# Designing a nanobody against a bacterial NIL domain-containing protein

The target, a bacterial NIL domain-containing protein: MAKLRMLITATAEQVKEPFLWRLGKDYNVVVNVKRANFTEDGGYAYVELEGSVEEIQRATAWLQTTGMIIEPEDRSLFPEQKPG

The starting nanobody, numbered sequentially along its chain: QVQLQESGGGLEQPGGSLRLSCATSGVDITKNDMGWYRQAPGKQRELVATFVLRNFALYADFVEGRFTISRDNAKNTVYLQMNGLRPEDTAVYYCHALEINRVLGTMREYWGQGTQVTVSS

The predicted pose of the binder on its target:
Amino acid sequence: MAKLRMLITATAEQVKEPFLWRLGKDYNVVVNVKRANFTEDGGYAYVELEGSVEEIQRATAWLQTTGMIIEPEDRSLFPEQKPG
Amino acid sequence: QVQLQESGGGLEQPGGSLRLSCATSGVDITKNDMGWYRQAPGKQRELVATFVLRNFALYADFVEGRFTISRDNAKNTVYLQMNGLRPEDTAVYYCHALEINRVLGTMREYWGQGTQVTVSS
């Protein structure tokens, strides 16, 4: 099992599609939303996918077909504190 | 025409090393997800290592830190460095490309012919 964190950035048109719901429905992954902000002008979601590497591969491939900007976690861009 | 050609397989002793290569043409390995699968006799093909989101490497649990996927963009070649080889790593290893068409919203898979890796018991 693996985890992959990513930032998903959507335009006003793209936020009309329920892509978070589709991720959880169409792929055998757990979608954990760490932070999100969406308005009618677009927005972003910072999410973690948890599942098999194959299912994460399929899910991220689909996301890339949507035209949204998908950026995998970079610790310099998304500093995190490791819980003890 | 997408072409994937694996090489670098062979016979090794337990604990040995091999470097597999996948020479590519007709696909941009910097814009598509490239990976390695393997298939042992009588078993289903299984993922070994893959790039996702073009650049982020993921590994199957059984790899246990022994293998590393990499690529040389100037040579259009993807590699799998295999260290600490075990008899259970014996399989045909396949290069895999997942080509994403962002205009059509589709994707296509391509497979190489495979290279045999044999680790003596």
């Amino acid at each position: 099992m693996a985890k992959l964190r990513m930032l998903i950035t959507a335009t006003a048109e793209q936020v009309k599609e329920p892509f978070l719901w589709r991720l959880g429905k169409d792929y055998n992954v757990v979608v954990n939303v760490k932070r999100a902000n969406f308005t009618e002008d677009g927005g972003y979601a910072y999410v973690e996918l948890e599942g098999s590497v194959e299912e994460i591969q399929r899910a991220t491939a689909w996301l890339q077909t949507t035209g949204m900007i998908i950026e995998p976690e970079d610790r310099s861009l998304f500093p995190e504190q490791k819980p003890g | 025409q997408v072409q994937l050609q694996e090489s670098g397989g062979g016979l090794e002793q337990p604990g040995g090393s091999l470097r597999l290569s996948c020479a590519t043409s007709g696909v941009d390995i910097t814009k598509n997800d490239m990976g390695w699968y393997r298939q042992a006799p009588g078993k289903q093909r299984e993922l070994v290592a893959t790039f996702v989101l073009r650049n982020f490497a993921l590994y199957a649990d059984f790899v246990e830190g022994r293998f590393t996927i990499s690529r040389d963009n100037a040579k259009n070649t993807v590699y799998l460095q295999m260290n600490g080889l075990r008899p259970e790593d014996t399989a045909v290893y396949y290069c895999h490309a997942l080509e994403i068409n962002r205009v059509l919203g589709t994707m296509r898979e391509y497979w190489g012919q495979g290279t045999q890796v044999t680790v003596s018991s």

All structures, and every gain or loss in binding, are computed predictions that no experiment has checked.

## Round 1

L53K+I100F changes two hydrophobic binder residues. Leu53 in CDR2 rests against target Thr60, Gln64, Ile70 and Pro72, and Ile100 in CDR3 against target Gln64 and Thr65.

Predicted binding is greatly reduced, and the starting design remains the parent sequence. No reliable binding arrangement emerges. Lysine may bring charge into a largely nonpolar patch, or phenylalanine may be too bulky.

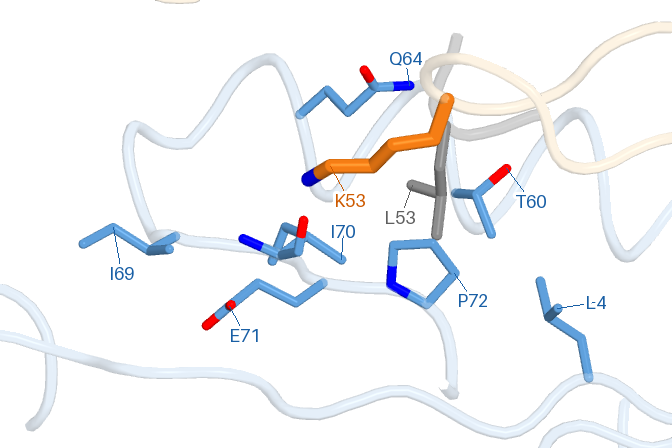
L53K is laid onto the parent's pose near target Thr60, Gln64, Ile70 and Pro72, with the old side chain gray, the new one orange and the target blue. In every panel, a dashed line is a polar contact in that particular model; the text follows the consensus of the predictions, so the two can differ.

## Round 2

L53Y+G105S replaces the same leucine, along with CDR3 Gly105, which grazes target Thr65.

The pair reduces predicted binding and is dropped. Tyr53 and Ser105 hydrogen-bond to the backbones of target Ile70 and Thr65, respectively, but position 53 loses target Thr60. Leucine's fit may matter more than added hydrogen bonds.

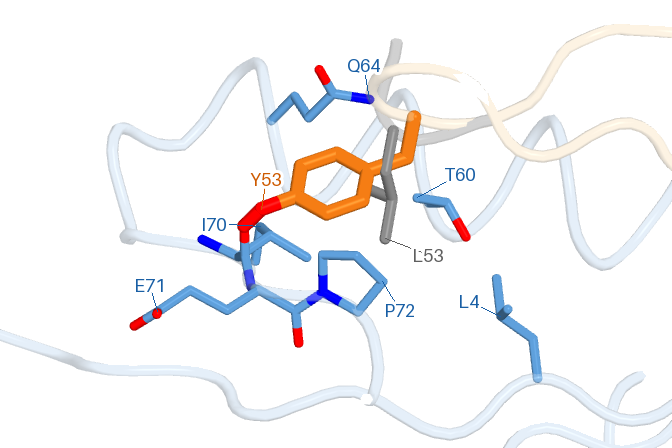
L53Y is shown among target Thr60, Gln64, Ile70 and Pro72.

## Round 3

T106S trims a methyl group from CDR3 Thr106, which only brushes target Thr65.

Predicted binding is essentially unchanged, so the parent sequence stays. Serine makes the same glancing contact, suggesting that the methyl contributes little.

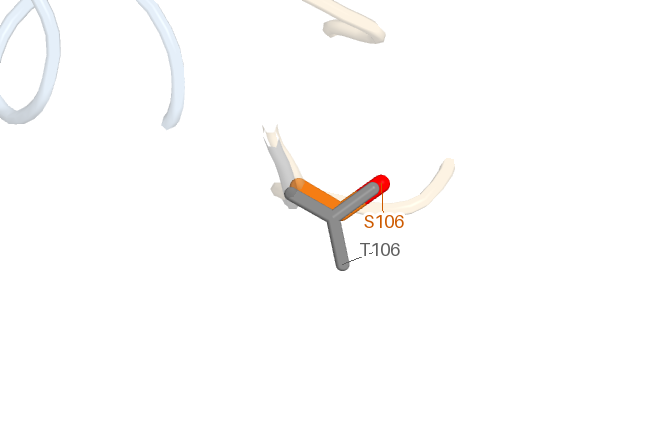
T106S is shown with no target residue close enough to draw.

## Round 4

V52F+R54K alters CDR2, where Val52 lies against target Gln57 and Arg54 skims target Gln64 and Ile70.

With predicted binding reduced, neither change is kept. The binder shifts, Phe52 meets target Leu4 and Thr60 instead of Gln57, and Lys54 has no lasting contact. The ring may be too large for valine's place.

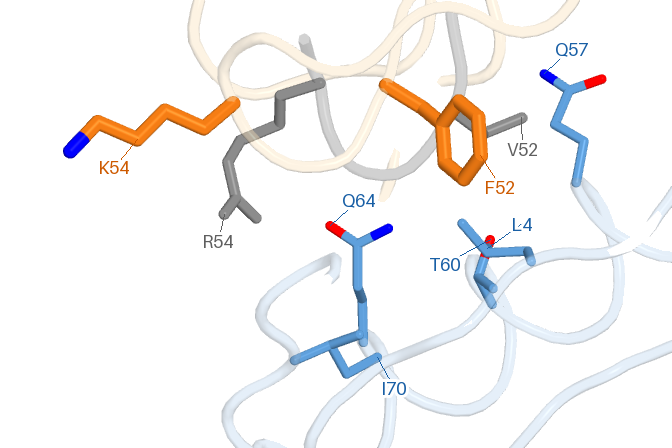
V52F+R54K is shown with target Leu4, Gln57, Thr60, Gln64 and Ile70.

## Round 5

T50K+L98N replaces CDR2 Thr50, which hydrogen-bonds to target Gln57, and CDR3 Leu98, which touches target Ala61.

Predicted binding falls sharply, and the pair is discarded. The binder cannot be placed with confidence. A long, charged lysine could crowd Gln57, while asparagine offers Ala61 less nonpolar surface.

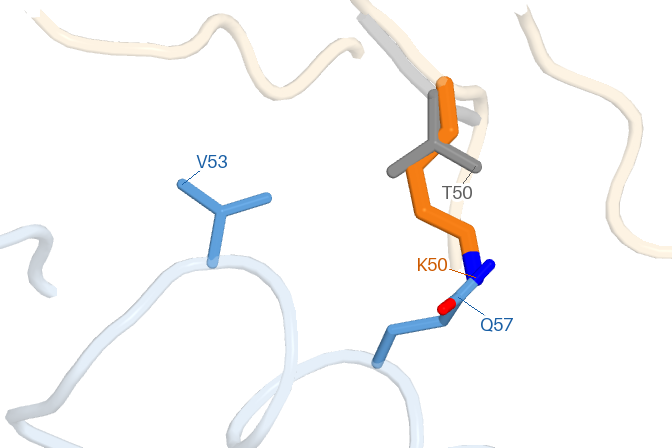
T50K is laid onto the parent's pose beside target Val53 and Gln57.

## Round 6

Y59L+R102E changes CDR2 Tyr59, in faint contact with target Val53, and CDR3 Arg102, which hydrogen-bonds to target Gln64.

Predicted binding holds level, and the parent sequence is retained. Leu59 stays peripheral, and Glu102 only grazes target Gln64 and Thr65. Arginine's charge and hydrogen bond appear dispensable.

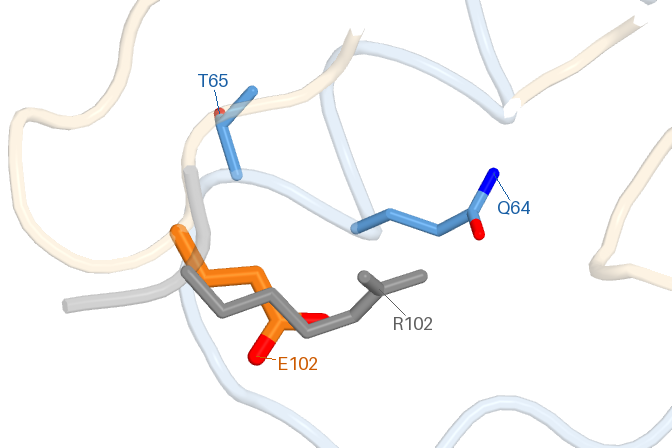
R102E is shown beside target Gln64 and Thr65.

## Round 7

D33N+V52I neutralizes CDR1 Asp33, which brushes target Gln64, and enlarges binder Val52 beside target Gln57.

Predicted binding is improved, making this the new parent sequence. Asn33 hydrogen-bonds to Gln64, and Ile52 keeps the Gln57 contact. Binder Arg102 also bonds to the backbone of target Gly67, and binder Met107 reaches target Thr65. Isoleucine may fill its space better, though the two changes are not separated.

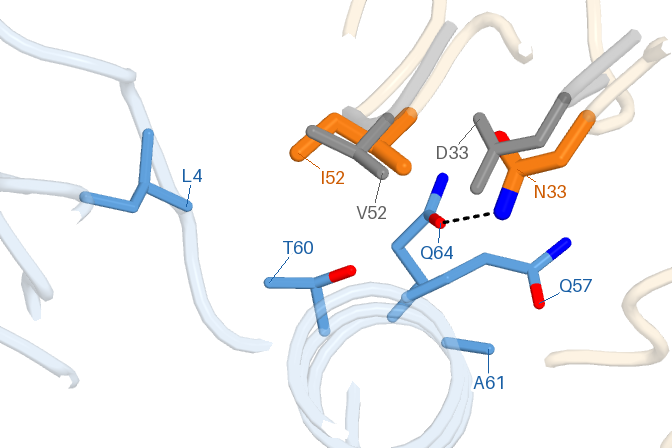
D33N+V52I is shown with target Gln57, Thr60, Ala61 and Gln64.

## Round 8

L98K+T106V changes binder Leu98, which sits against target Ala61, and Thr106, at the fringe of target Thr65.

The result is a large reduction in predicted binding, and both changes are dropped. No dependable complex is modelled. Since position 106 is peripheral, the likelier cause is a positive charge placed near target Ala61 and Arg58.

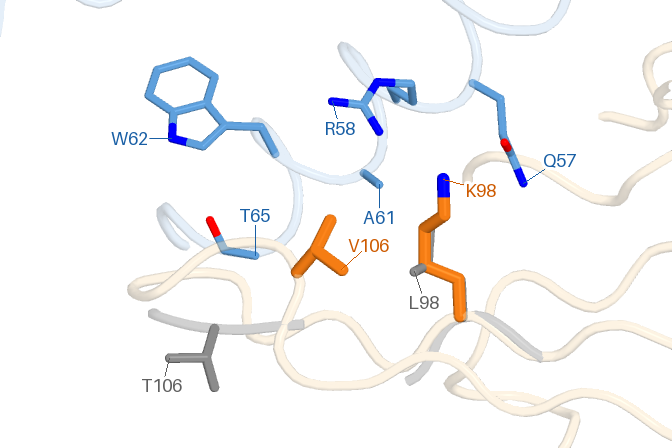
L98K+T106V is laid onto the parent's pose near target Arg58, Ala61 and Thr65.

## Round 9

N33D+F56Y restores aspartate in place of binder Asn33, which hydrogen-bonds to target Gln64, and adds a hydroxyl to CDR2 Phe56, which covers target Leu4 and Pro72.

This improves predicted binding and becomes the parent sequence. Tyr56 keeps both contacts, while Asp33 touches the target only lightly. Binder Thr50 and Leu98 engage target Gln57, and binder Arg102 bonds to Gln64 instead of Gly67. Asn33 is evidently not essential, and tyrosine may suit a partly exposed site.

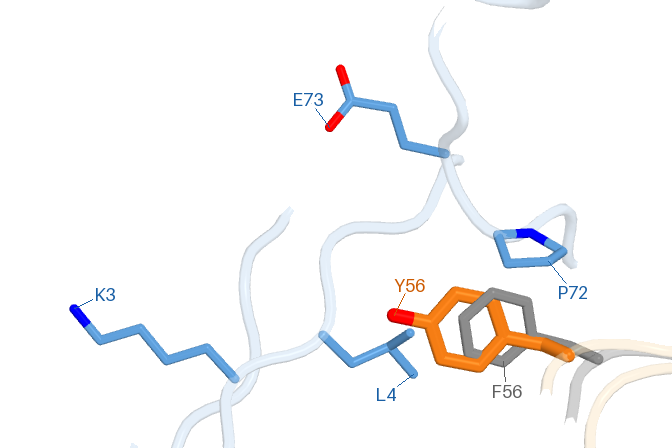
F56Y is shown with target Lys3, Leu4, Pro72 and Glu73.

## Round 10

L53V+G105D shortens binder Leu53, which spans target Thr60, Gln64, Ile70 and Pro72, and adds charge at Gly105, near target Thr65.

Predicted binding is much reduced, so the parent sequence stands. Val53 misses Thr60, and Asp105 only brushes Thr65. Binder Tyr37, Leu47 and Arg102 lose hydrogen bonds to target Gln57, Glu54 and Gln64, respectively. Valine may be too short to seat the loop.

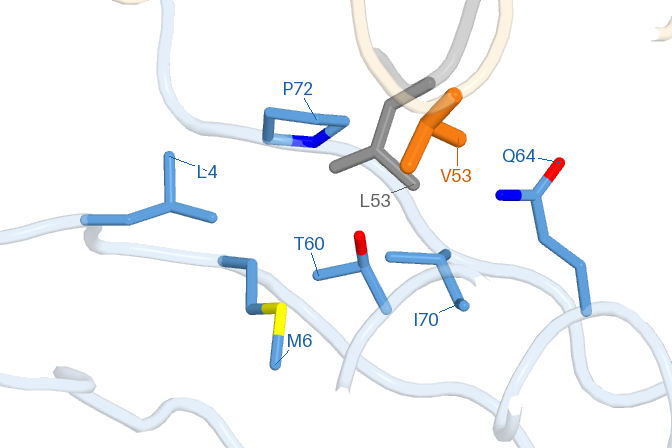
L53V is shown among target Thr60, Gln64, Ile70 and Pro72.

## Round 11

Y56H+L58I changes CDR2 Tyr56, over target Leu4 and Pro72, and Leu58, against target Val53 and Ile56.

A steep reduction in predicted binding rules the pair out. His56 keeps its partners, but Ile58 loses Ile56, and binder Leu98 and Ile100 lose target Ala61 and Thr65, respectively. A smaller, more polar ring or altered branching may unsettle the wider interface.

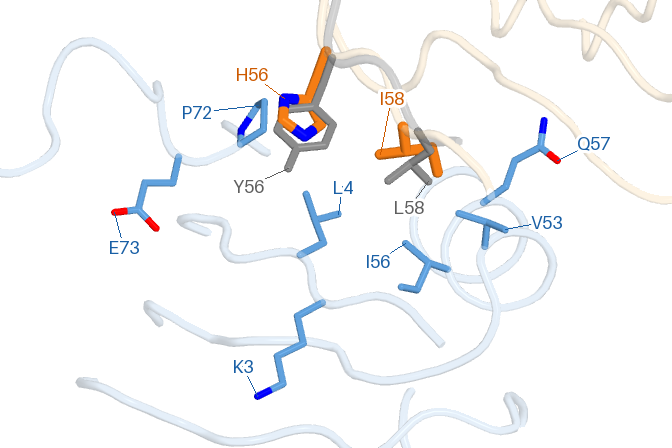
Y56H+L58I is shown with target Leu4, Val53, Ile56 and Pro72.

## Round 12

Y56F+I100K removes the hydroxyl from binder Tyr56, at target Leu4 and Pro72, and replaces Ile100, which lies along target Ala61, Gln64 and Thr65.

Predicted binding drops far below that of the parent sequence, which stays. Both positions keep their partners, and Lys100 hydrogen-bonds to Gln64 while binder Arg102 stops doing so. Earlier parents carried Phe56, so lysine is the stronger suspect, perhaps because its charge is partly buried.

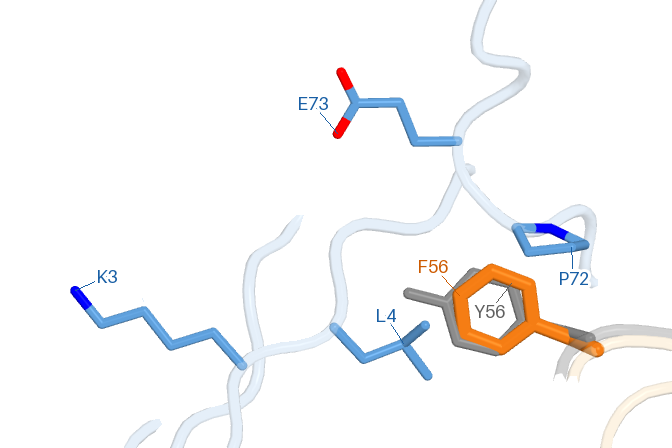
Y56F is shown with target Lys3, Leu4, Pro72 and Glu73.

## Round 13

R102V+E109D changes CDR3 Arg102, which touches and hydrogen-bonds to target Gln64, and Glu109, which has no stable target contact.

Predicted binding improves, and both changes enter the parent sequence. Val102 settles against target Thr65, Asp109 forms a salt bridge with target Arg58, and binder Met107 moves from Thr65 to target Tyr27. Either the nonpolar contact or a better-placed carboxylate could explain the gain.

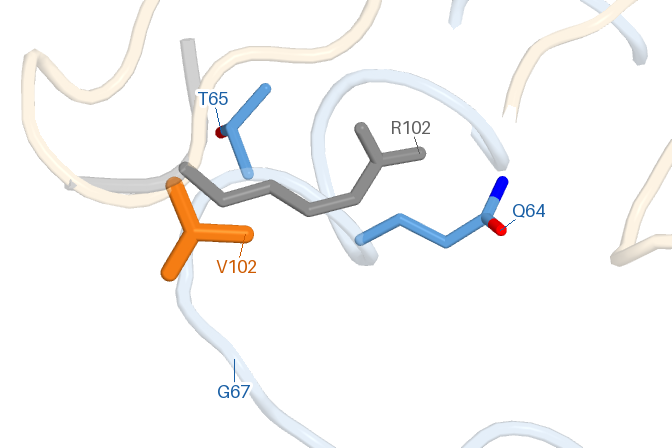
R102V is shown with target Gln64, Thr65 and Gly67.

## Round 14

M34V replaces CDR1 Met34, which makes no sustained contact with the target.

Alone, it improves predicted binding and is carried forward. Val34 also stays off the target. Binder Asp33 takes over from Thr50 in hydrogen-bonding to target Gln57, binder Leu47 gains contact with Gln57, and binder Leu58 loses target Ile56. The effect is probably indirect, through repacking beneath the loop.

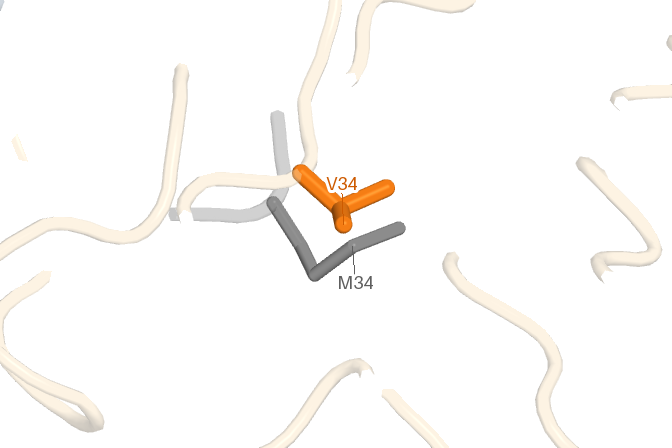
M34V is shown with no target residue near enough to draw.

## Round 15

L53H+N55I changes binder Leu53, against target Thr60, Gln64, Ile70 and Pro72, and CDR2 Asn55, which hydrogen-bonds to target Arg75.

Predicted binding is heavily reduced, and neither change is kept. His53 hydrogen-bonds to Gln64 and the Ile70 backbone but loses Thr60, while Ile55 has no lasting contact. The new bonds apparently cannot offset the lost packing, the lost Arg75 bond, or both.

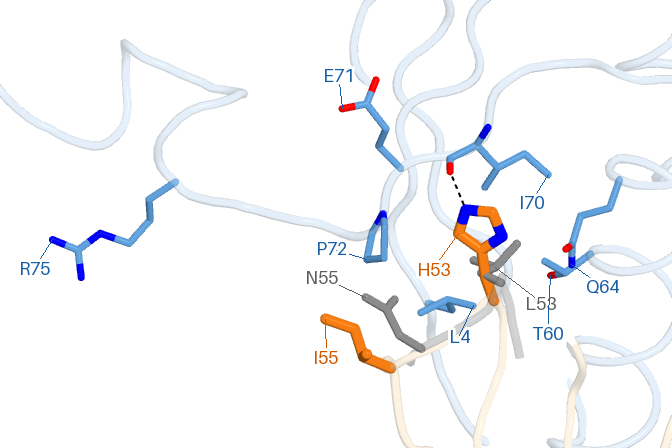
L53H+N55I is shown with target Thr60, Gln64, Ile70, Pro72 and Arg75.

## Round 16

L98H+N101V alters CDR3 Leu98, against target Gln57 and Ala61, and Asn101, which skims target Thr65.

The pair is set aside because predicted binding is reduced. His98 additionally reaches target Arg58, and Val101 loses touch with the target. Binder Asp33 loses its Gln57 bond, and binder Met107 loses target Tyr27 and Arg58. Histidine may disturb these neighbors, though valine could contribute.

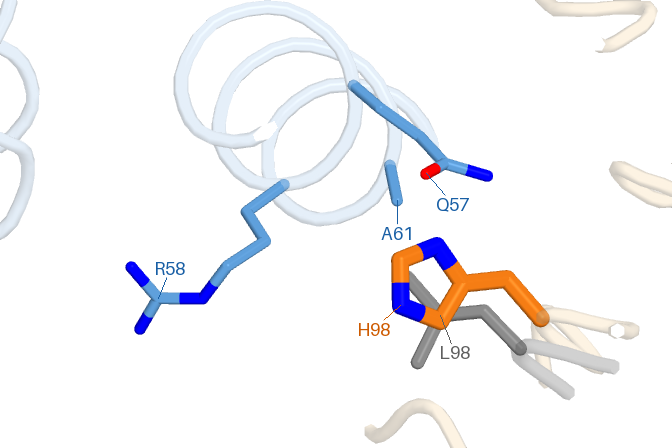
L98H is shown with target Gln57, Arg58 and Ala61.

## Round 17

L98Y puts a larger ring in place of binder Leu98, beside target Gln57 and Ala61.

Predicted binding is about unchanged, so leucine stays. Tyr98 adds target Arg58, but binder Asn55, Asp61 and Met107 lose contacts with target Arg75, Met1 and Tyr27, respectively. The site seems to accept bulk, with gains and losses balancing.

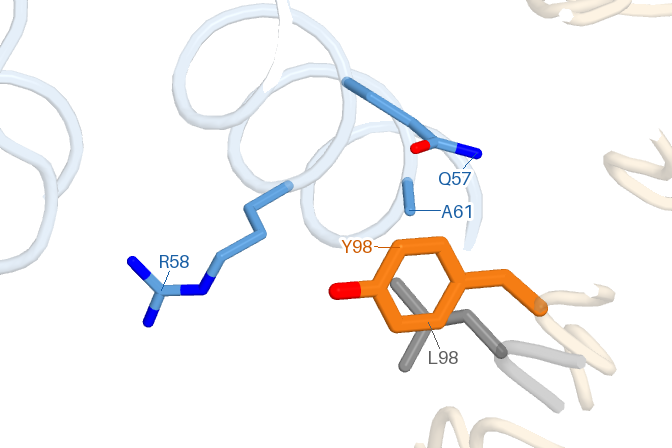
L98Y is shown with target Gln57, Arg58 and Ala61.

## Round 18

G105N adds a side chain to binder Gly105, which grazes target Thr65.

There is no appreciable change in predicted binding, and glycine is retained. Asn105 hydrogen-bonds to the Thr65 backbone, a bond that may merely replace one to water.

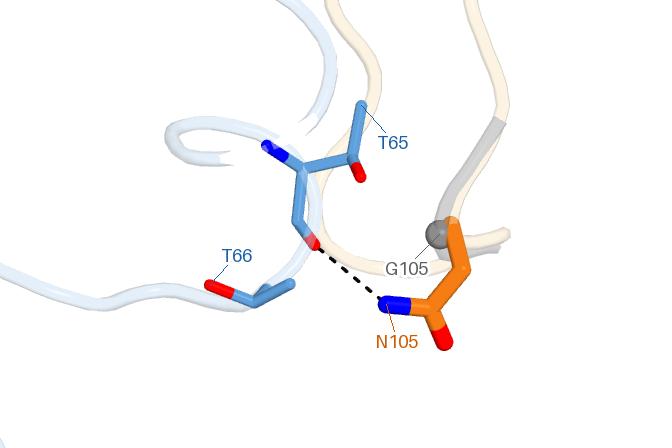
G105N is shown beside target Thr65 and Thr66.

## What this target wants from a binder

The best design is the parent sequence from round 14. It carries M34V+V52I+F56Y+R102V+E109D and is predicted to bind far better than the start, with a confidently modelled interface.

Its sequence: QVQLQESGGGLEQPGGSLRLSCATSGVDITKNDVGWYRQAPGKQRELVATFILRNYALYADFVEGRFTISRDNAKNTVYLQMNGLRPEDTAVYYCHALEINVVLGTMRDYWGQGTQVTVSS

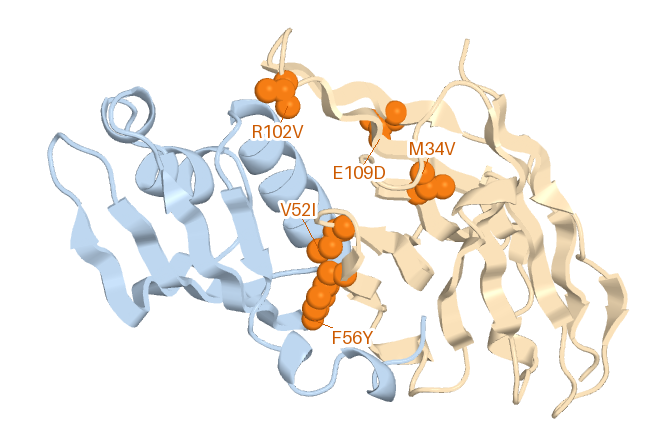
The final complex shows the target in pale blue, the binder in pale orange and the side chains that differ from the start as orange spheres.

In CDR2, the predictions favor Leu53 against target Thr60, Gln64, Ile70 and Pro72. Every replacement fares worse, although each comes with a second change. They also favor Tyr56 over target Leu4, Pro72 and Arg75, Leu58 against target Val53, and Ile52 beside target Gln57.

In CDR3, they favor mostly nonpolar side chains. Leu98, Ile100 and Met107 surround target Ala61, with Ile100 extending to target Gln64 and Thr65. Tyrosine is tolerated at position 98, and Val102 is favored together with Asp109.

Polar partners complete the modelled interface. Binder Asp33 and Tyr37 hydrogen-bond to target Gln57, Asn55 to target Arg75, and Asp61 to the backbone of target Met1, while Asp109 pairs with target Arg58. Binder Leu47 covers target Val53, Glu54 and Gln57, and Val34 appears to help indirectly.

The predictions argue against lysine at binder positions 50, 53, 98 and 100 and a large ring at 52, all on evidence from paired changes. Small changes at 105 and 106 make little difference, and extra hydrogen bonds seem a poor trade for well-fitted nonpolar contact.